Target, bacterial 50S ribosomal protein L30: MTKTTTGKGMGKMVRVTQVRSAIGGTTRQRESLRGLGLRRIGASAIVQDNPANRGLIRRVQHLLAVEE

Starting antibody Fv: VH: QVQLQQSGAELVKPGASVKLSCTPSGFSLSFLIIQWVKQRPEQGLEWIGRISLSNGYTKYDPKFQGKATITADTSSNTAYLQLSSLTSEDTAVYYCASKALLLGGDDDKQYWGQGTTVTVSS VL: DIEMTQSPSSLGVSVGEKVTMSCKSSQNLLDEKNKISGLAWYQQKPGQSPKLLIYWASIRESGVPDRFTGTGSGTDFTLTISSVKAEDLAVYYCQQHYSNPRTFGAGTKLELK

Predicted structure:
Amino acid sequence: MTKTTTGKGMGKMVRVTQVRSAIGGTTRQRESLRGLGLRRIGASAIVQDNPANRGLIRRVQHLLAVEE
Amino acid sequence: QVQLQQSGAELVKPGASVKLSCTPSGFSLSFLIIQWVKQRPEQGLEWIGRISLSNGYTKYDPKFQGKATITADTSSNTAYLQLSSLTSEDTAVYYCASKALLLGGDDDKQYWGQGTTVTVSS
Amino acid sequence: DIEMTQSPSSLGVSVGEKVTMSCKSSQNLLDEKNKISGLAWYQQKPGQSPKLLIYWASIRESGVPDRFTGTGSGTDFTLTISSVKAEDLAVYYCQQHYSNPRTFGAGTKLELK
């Protein structure tokens, strides 16, 4: 283990799975899914828990199952 | 202050159903996941399943499909575990647990409820 | 399901001793892209709820003392307590969080001699 004194989320990861279709969604929503590496229902990715990825997840949270 | 408050102990008869509750407070409700875990006396921990409060999506251990139903009520911020067709094998302590995903900061950690004891006896 | 095997089932130690305990999974828990393994360690003291100590094999949960260290990757994992305190009396469970359903090991009970 390496622990920093800053408390940064270095090494923090979350799994996201697309559980609903992006059909009927906005261009921003589809781009957010691609930014997370998700291309279709059933796709899953492990992403770093950082501000950029939190923004992507927030935009499409209705389409995702988010896990640790 | 973050906490998970679980409903009180249940003494029930075989064949009945029971519905346990878990109420988080102090969480941002976006991205909350509530998990349920079973612990029989002198046995280890068993993951039952979980619910995502943002969209109601659930996932279960197949062993508990048909036994357990996990739901949530966003108006009351409460997650539920319903156990059906109770037998002595269902006698256990049931815990809820949650990690406050995407709250950010140093307090991003997992919290557990105090547990609810279910006793199934004739 | 991914089976988790812990050893030993119980372990007697004195305060101040270094302790190691093992957890092995029936399947590889390594995410090749990110080079991290989905393995957690939990502590459960008598009469209390479980408490998360370590996740992603080596990341200490906030508030967990530095004496607790998780190591290992893939299928073989170790929890180390560098200098045991009396308050560390507990059962320690590993849990894989790589896939669903999440599965726990049977636990290692830490006892004072």

The site covered the target's strands around Met13–Arg15, Ile46 and Leu64–Glu67, helical residues from Arg54 to Leu63, and loop residues including Lys12, Arg20, Asp49 and Glu68. Numbering runs sequentially along each chain; antibody residues are marked VH or VL, and unmarked ones are the target's. Nobody measured binding, so every structure and outcome here is a computed prediction.

The VH I33A/L103G variant looked like a better predicted binder than the starting sequence. VH Ile33 had rested on Val66, which alanine only grazed, while VH Gly103 came just within reach of Asp49 and Arg54. Hydrogen bonds appeared from VH Arg50 to the Val66 backbone and from VH Gln110 to Glu68. Smaller residues may have let the loops settle closer, though neither mutation was tested alone. This became the parent sequence.

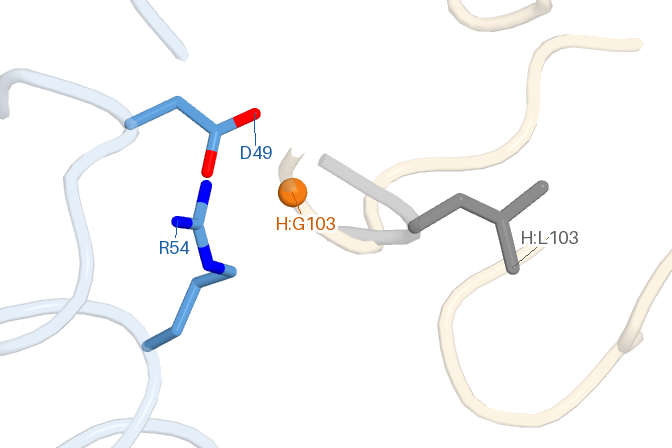
VH L103G near Asp49 and Arg54, with the old binder laid onto the new pose (old side chain gray, new orange, target residues blue). Throughout, dashed lines are the polar contacts of just the one model drawn; the text counts only contacts that most of the models share.

With VH K99R/D108S, predicted binding was about the same. VH Arg99 formed a salt bridge with Glu68 but approached the positive Lys12. VH Ser108 swapped aspartate's salt bridge with Lys12 for a hydrogen bond and removed a like charge beside Asp49. These trades may have cancelled, and the parent sequence stayed.

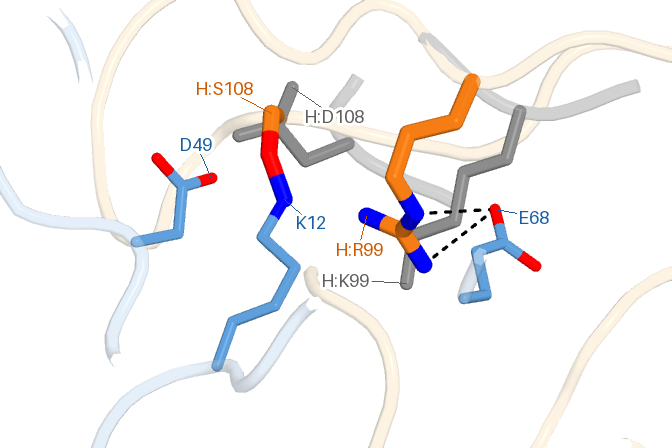
VH K99R/D108S with Lys12, Asp49 and Glu68.

The predicted outcome for VH Y57D was a gain over the parent sequence. Tyrosine had lain against Val19 and Ala65; aspartate kept the Val19 contact and formed a salt bridge with Arg20. VH Ser52 picked up Ala65 and a hydrogen bond to the Leu64 backbone, while VH Arg50 lost its bond to Val66. A short, acidic side chain apparently suited this spot, and it was carried forward.

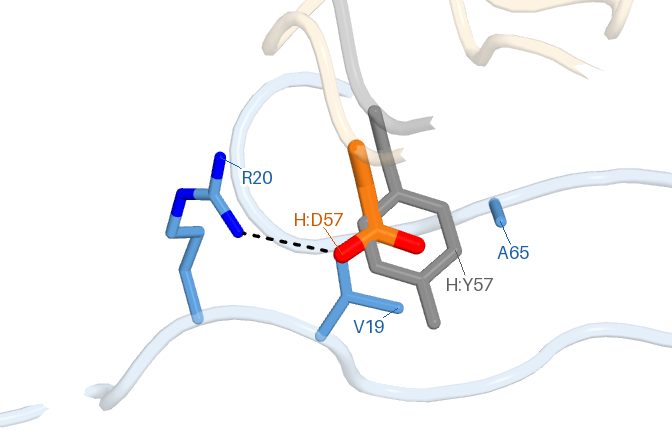
VH Y57D with Val19, Arg20 and Ala65.

Following VH N55D, the target was expected to be bound far worse. VH Asn55 had hydrogen-bonded to Arg20 and to the backbone of His62 and Leu64, whereas aspartate only brushed Val19 and Arg20. VH Ser52 and VH Ser54 lost their bonds to the target backbone too. Asparagine's amide can donate hydrogen bonds to backbone carbonyls and a carboxylate cannot, which probably explains the damage. The mutation was dropped.

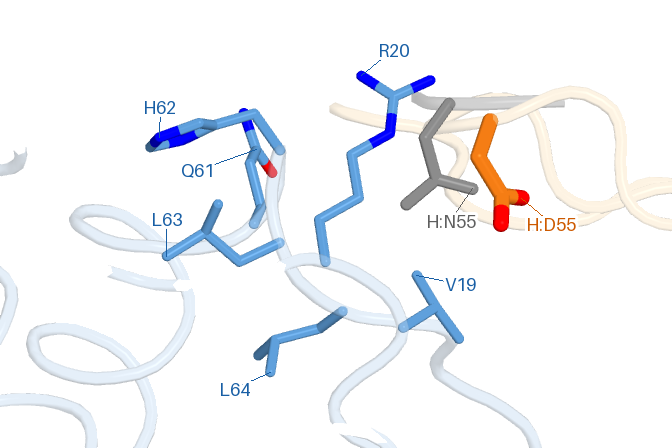
VH N55D with Val19, Arg20 and Gln61–Leu64.

The VH F31L/D108M variant looked neither better nor worse in the model and was not kept. VH Phe31 had covered Ile57, Gln61 and Val66, but leucine made only faint contact with the last two. VH Met108 lay against Asp49 without aspartate's repulsion, and VH Asp107 paired with Lys12. Better charge matching may have offset the thinner packing.

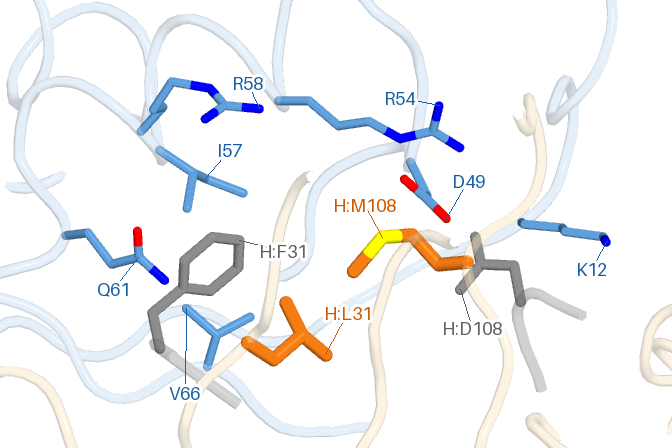
VH F31L/D108M with Lys12, Asp49, Ile57, Gln61 and Val66.

With VH S30L/L102I in place, the model suggested better binding. VH Leu30 lightly touched Ile57 as well as Gln61, which serine had just reached. VH Ile102 gave up leucine's packing on Arg54 and Ile57. Elsewhere, VH Leu32 settled against Glu67 and Glu68, and VH Asn55 against His62. The mutated side chains did little directly, so the benefit may have come from repositioned loops. Both joined the parent sequence.

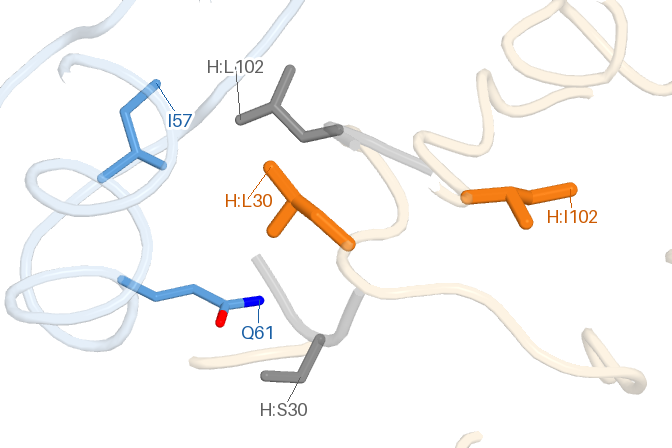
VH S30L/L102I near Ile57 and Gln61, with the old binder laid onto the new pose.

For VH S52N with VL S37N, the computed outcome was a loss. VH Asn52 kept serine's contacts with the Leu64 backbone and Ala65, and VL position 37 had no lasting contact either way. VH Ser54 slipped off Gln61, but packing improved elsewhere, so the contacts did not really explain the result. Neither mutation was retained.

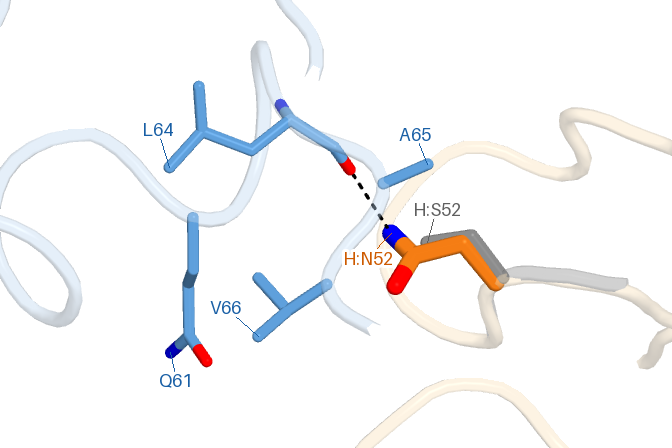
VH S52N with Gln61, Leu64, Ala65 and Val66.

After VH L101P, binding was predicted to be weaker than with the parent sequence. Leucine had packed against Asp49 and Arg54, while proline held no stable contact. VH Ile102 gained some packing, but VH Leu32 left Glu67 and Glu68, and VH Ala33 lost a backbone-to-backbone hydrogen bond with Val66. Proline's rigid ring may have reshaped CDR-H3 and disturbed neighbouring CDR-H1. Leucine stayed.

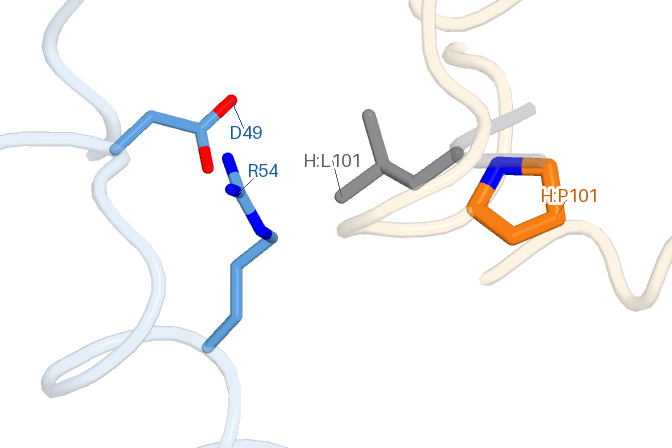
VH L101P with Asp49 and Arg54.

The variant with VH D57L and VL H97F looked like a far worse predicted binder and was discarded. VH Asp57 had sat against Val19, and VL His97 had hydrogen-bonded through its backbone to Arg15. The model found no dependable placement for the variant, so there were no new contacts to read. Both mutations replaced polar groups with hydrophobic ones, but the blame could not be divided.

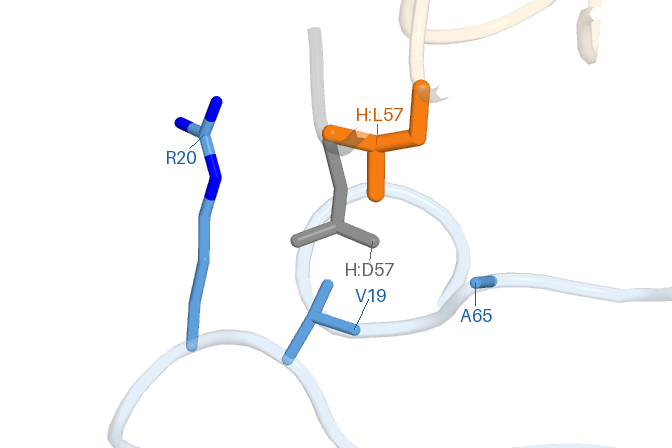
VH D57L with Val19, Arg20 and Ala65.

Carrying VH K99R and VL D31Y, the antibody plausibly bound about the same, going by the model. VH Arg99 again bridged to Glu68. VL Tyr31 kept aspartate's contact with Ile46 and added packing and a hydrogen bond with Arg15, while VH Leu101 lost Arg54. The extra contacts brought no clear benefit, and the parent sequence stood.

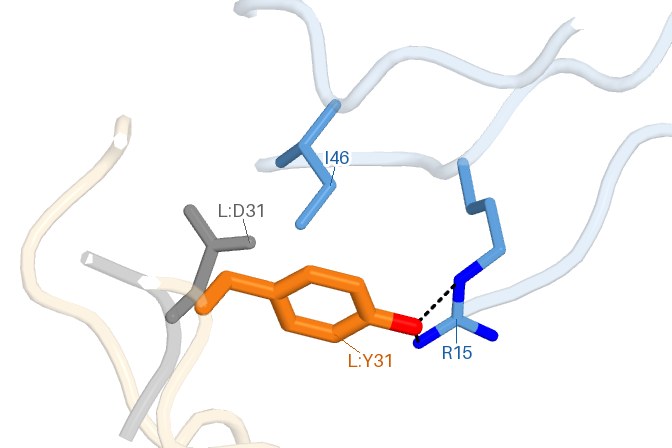
VL D31Y with Arg15 and Ile46.

The predicted outcome for VL K35G was a wash. Neither lysine nor glycine engaged the target consistently, and the only change was that VH Asn55 stopped packing on Arg20. This position seemed to contribute little, and the mutation was left out.

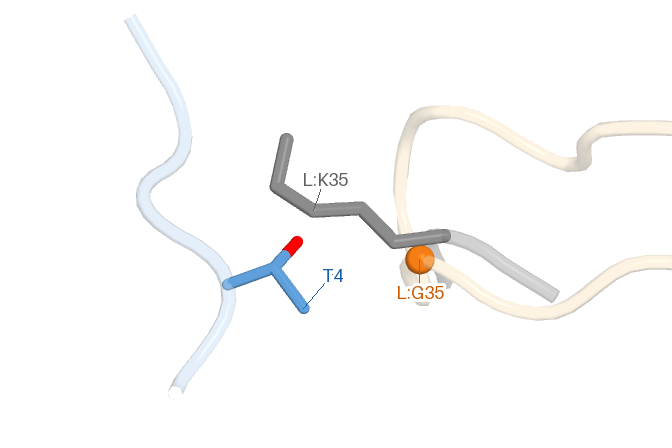
VL K35G with the target's Thr4.

Following VH K99R with VL E61D, the target was expected to be bound better. This time VH Arg99 lost lysine's contact with Glu68 and sat near the like-charged Lys12, which VL Asp61, unlike the glutamate, just reached. VL Tyr55 and VL Trp56 closed onto Glu68, and VH Leu30 onto Ile57. Those same contacts had appeared alongside VL D31Y without a gain, so they were an incomplete explanation. VL Asp61 may have eased the positive charge around Lys12, but it was never tested alone. The pair entered the parent sequence.

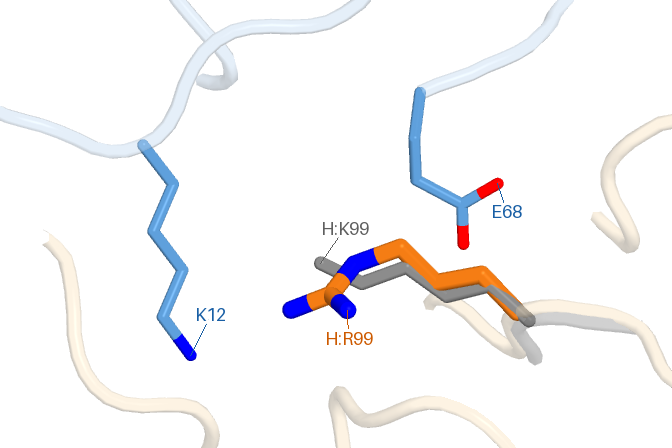
VH K99R with Lys12 and Glu68.

The VH R99Q/L101Y variant looked far worse in the prediction and was set aside. VH Arg99 had been close to Lys12, and VH Leu101 loosely against Asp49 and Arg54; the variant had no reliable pose. Together with the proline result, this hinted that VH position 101 was hard to replace, although the glutamine could also have been responsible.

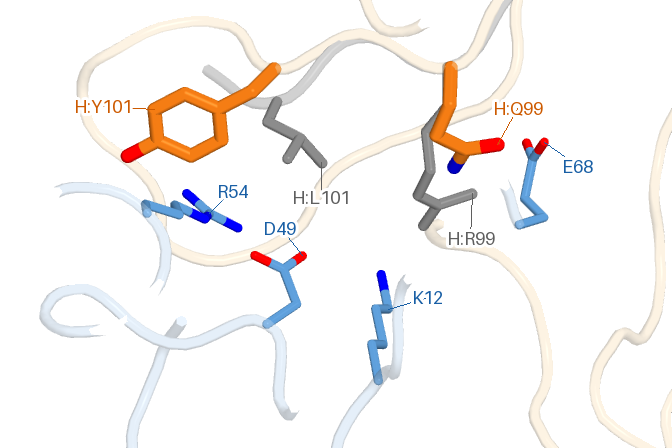
VH R99Q/L101Y near Lys12, Asp49, Arg54 and Glu68, with the variant laid onto the earlier design's pose.

With VH Q110D, modelled binding was far worse. Glutamine had hydrogen-bonded to Glu68, whereas aspartate put a negative charge beside it. VL Tyr55 also lost Glu68, and VL Ile59 lost Lys12. Turning a hydrogen bond into a repulsion was the likely cause, and glutamine stayed.

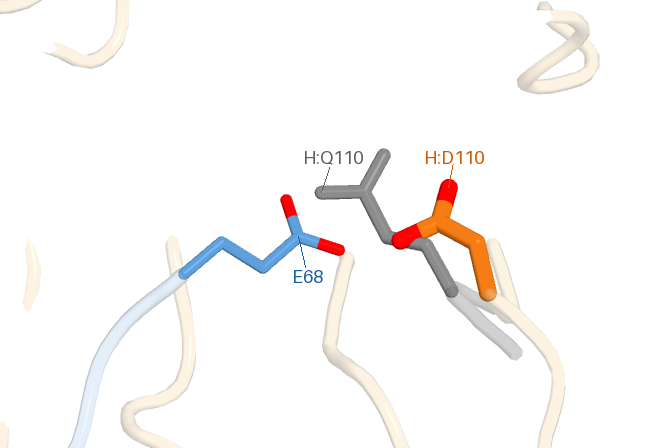
VH Q110D with Glu68.

The computed outcome for VH S52V/I102E was essentially even with the parent sequence. VH Val52 still touched Ala65 but lacked serine's hydroxyl for bonding to the Leu64 backbone. VH Glu102 replaced a glancing contact at Arg54 with a salt bridge to Arg58, which may have compensated. Neither was adopted.

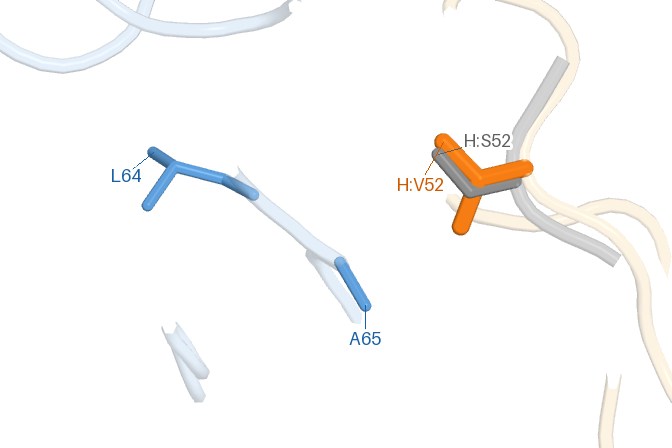
VH S52V with Leu64 and Ala65.

The best design overall therefore carried VH S30L/I33A/Y57D/K99R/L102I/L103G and VL E61D, and was predicted to bind far better than the start.

Final sequence: VH: QVQLQQSGAELVKPGASVKLSCTPSGFSLLFLAIQWVKQRPEQGLEWIGRISLSNGDTKYDPKFQGKATITADTSSNTAYLQLSSLTSEDTAVYYCASRALIGGGDDDKQYWGQGTTVTVSS VL: DIEMTQSPSSLGVSVGEKVTMSCKSSQNLLDEKNKISGLAWYQQKPGQSPKLLIYWASIRDSGVPDRFTGTGSGTDFTLTISSVKAEDLAVYYCQQHYSNPRTFGAGTKLELK

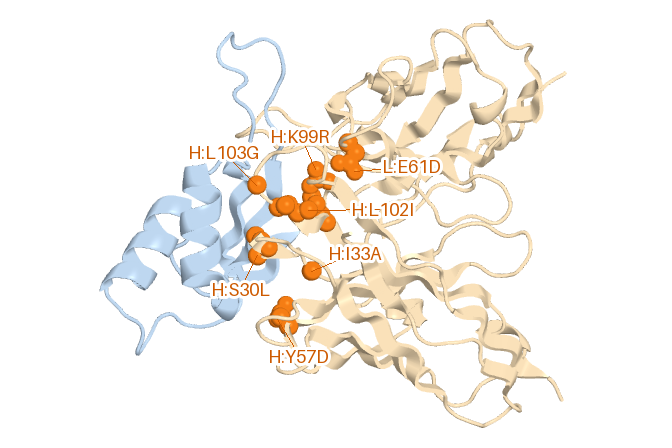
The whole final complex, with the target pale blue, the binder pale orange and side chains that differ from the start as orange spheres.

Overall, the predictions favored a binder that hydrogen-bonded to the target backbone from Gln61 to Val66, using VH Ser52, VH Ser54, the backbone of VH Ala33 and especially the amide of VH Asn55. They favored a short acid at VH 57 beside Arg20, a neutral hydrogen-bonding group at VH 110 facing Glu68, and leucine at VH 101. In the final model, VH Arg50 and VL Arg102 paired with Glu67, VH Leu30 covered Ile57, and VL Trp56 lay across Met13, Ile46 and Glu68, though the arginines and tryptophan were never varied. The clearest things to avoid were aspartate at VH 55 or VH 110 and proline at VH 101. With less certainty, because they came in pairs, the predictions also disfavored VH D57L with VL H97F, VH R99Q/L101Y, and VH S52N with VL S37N.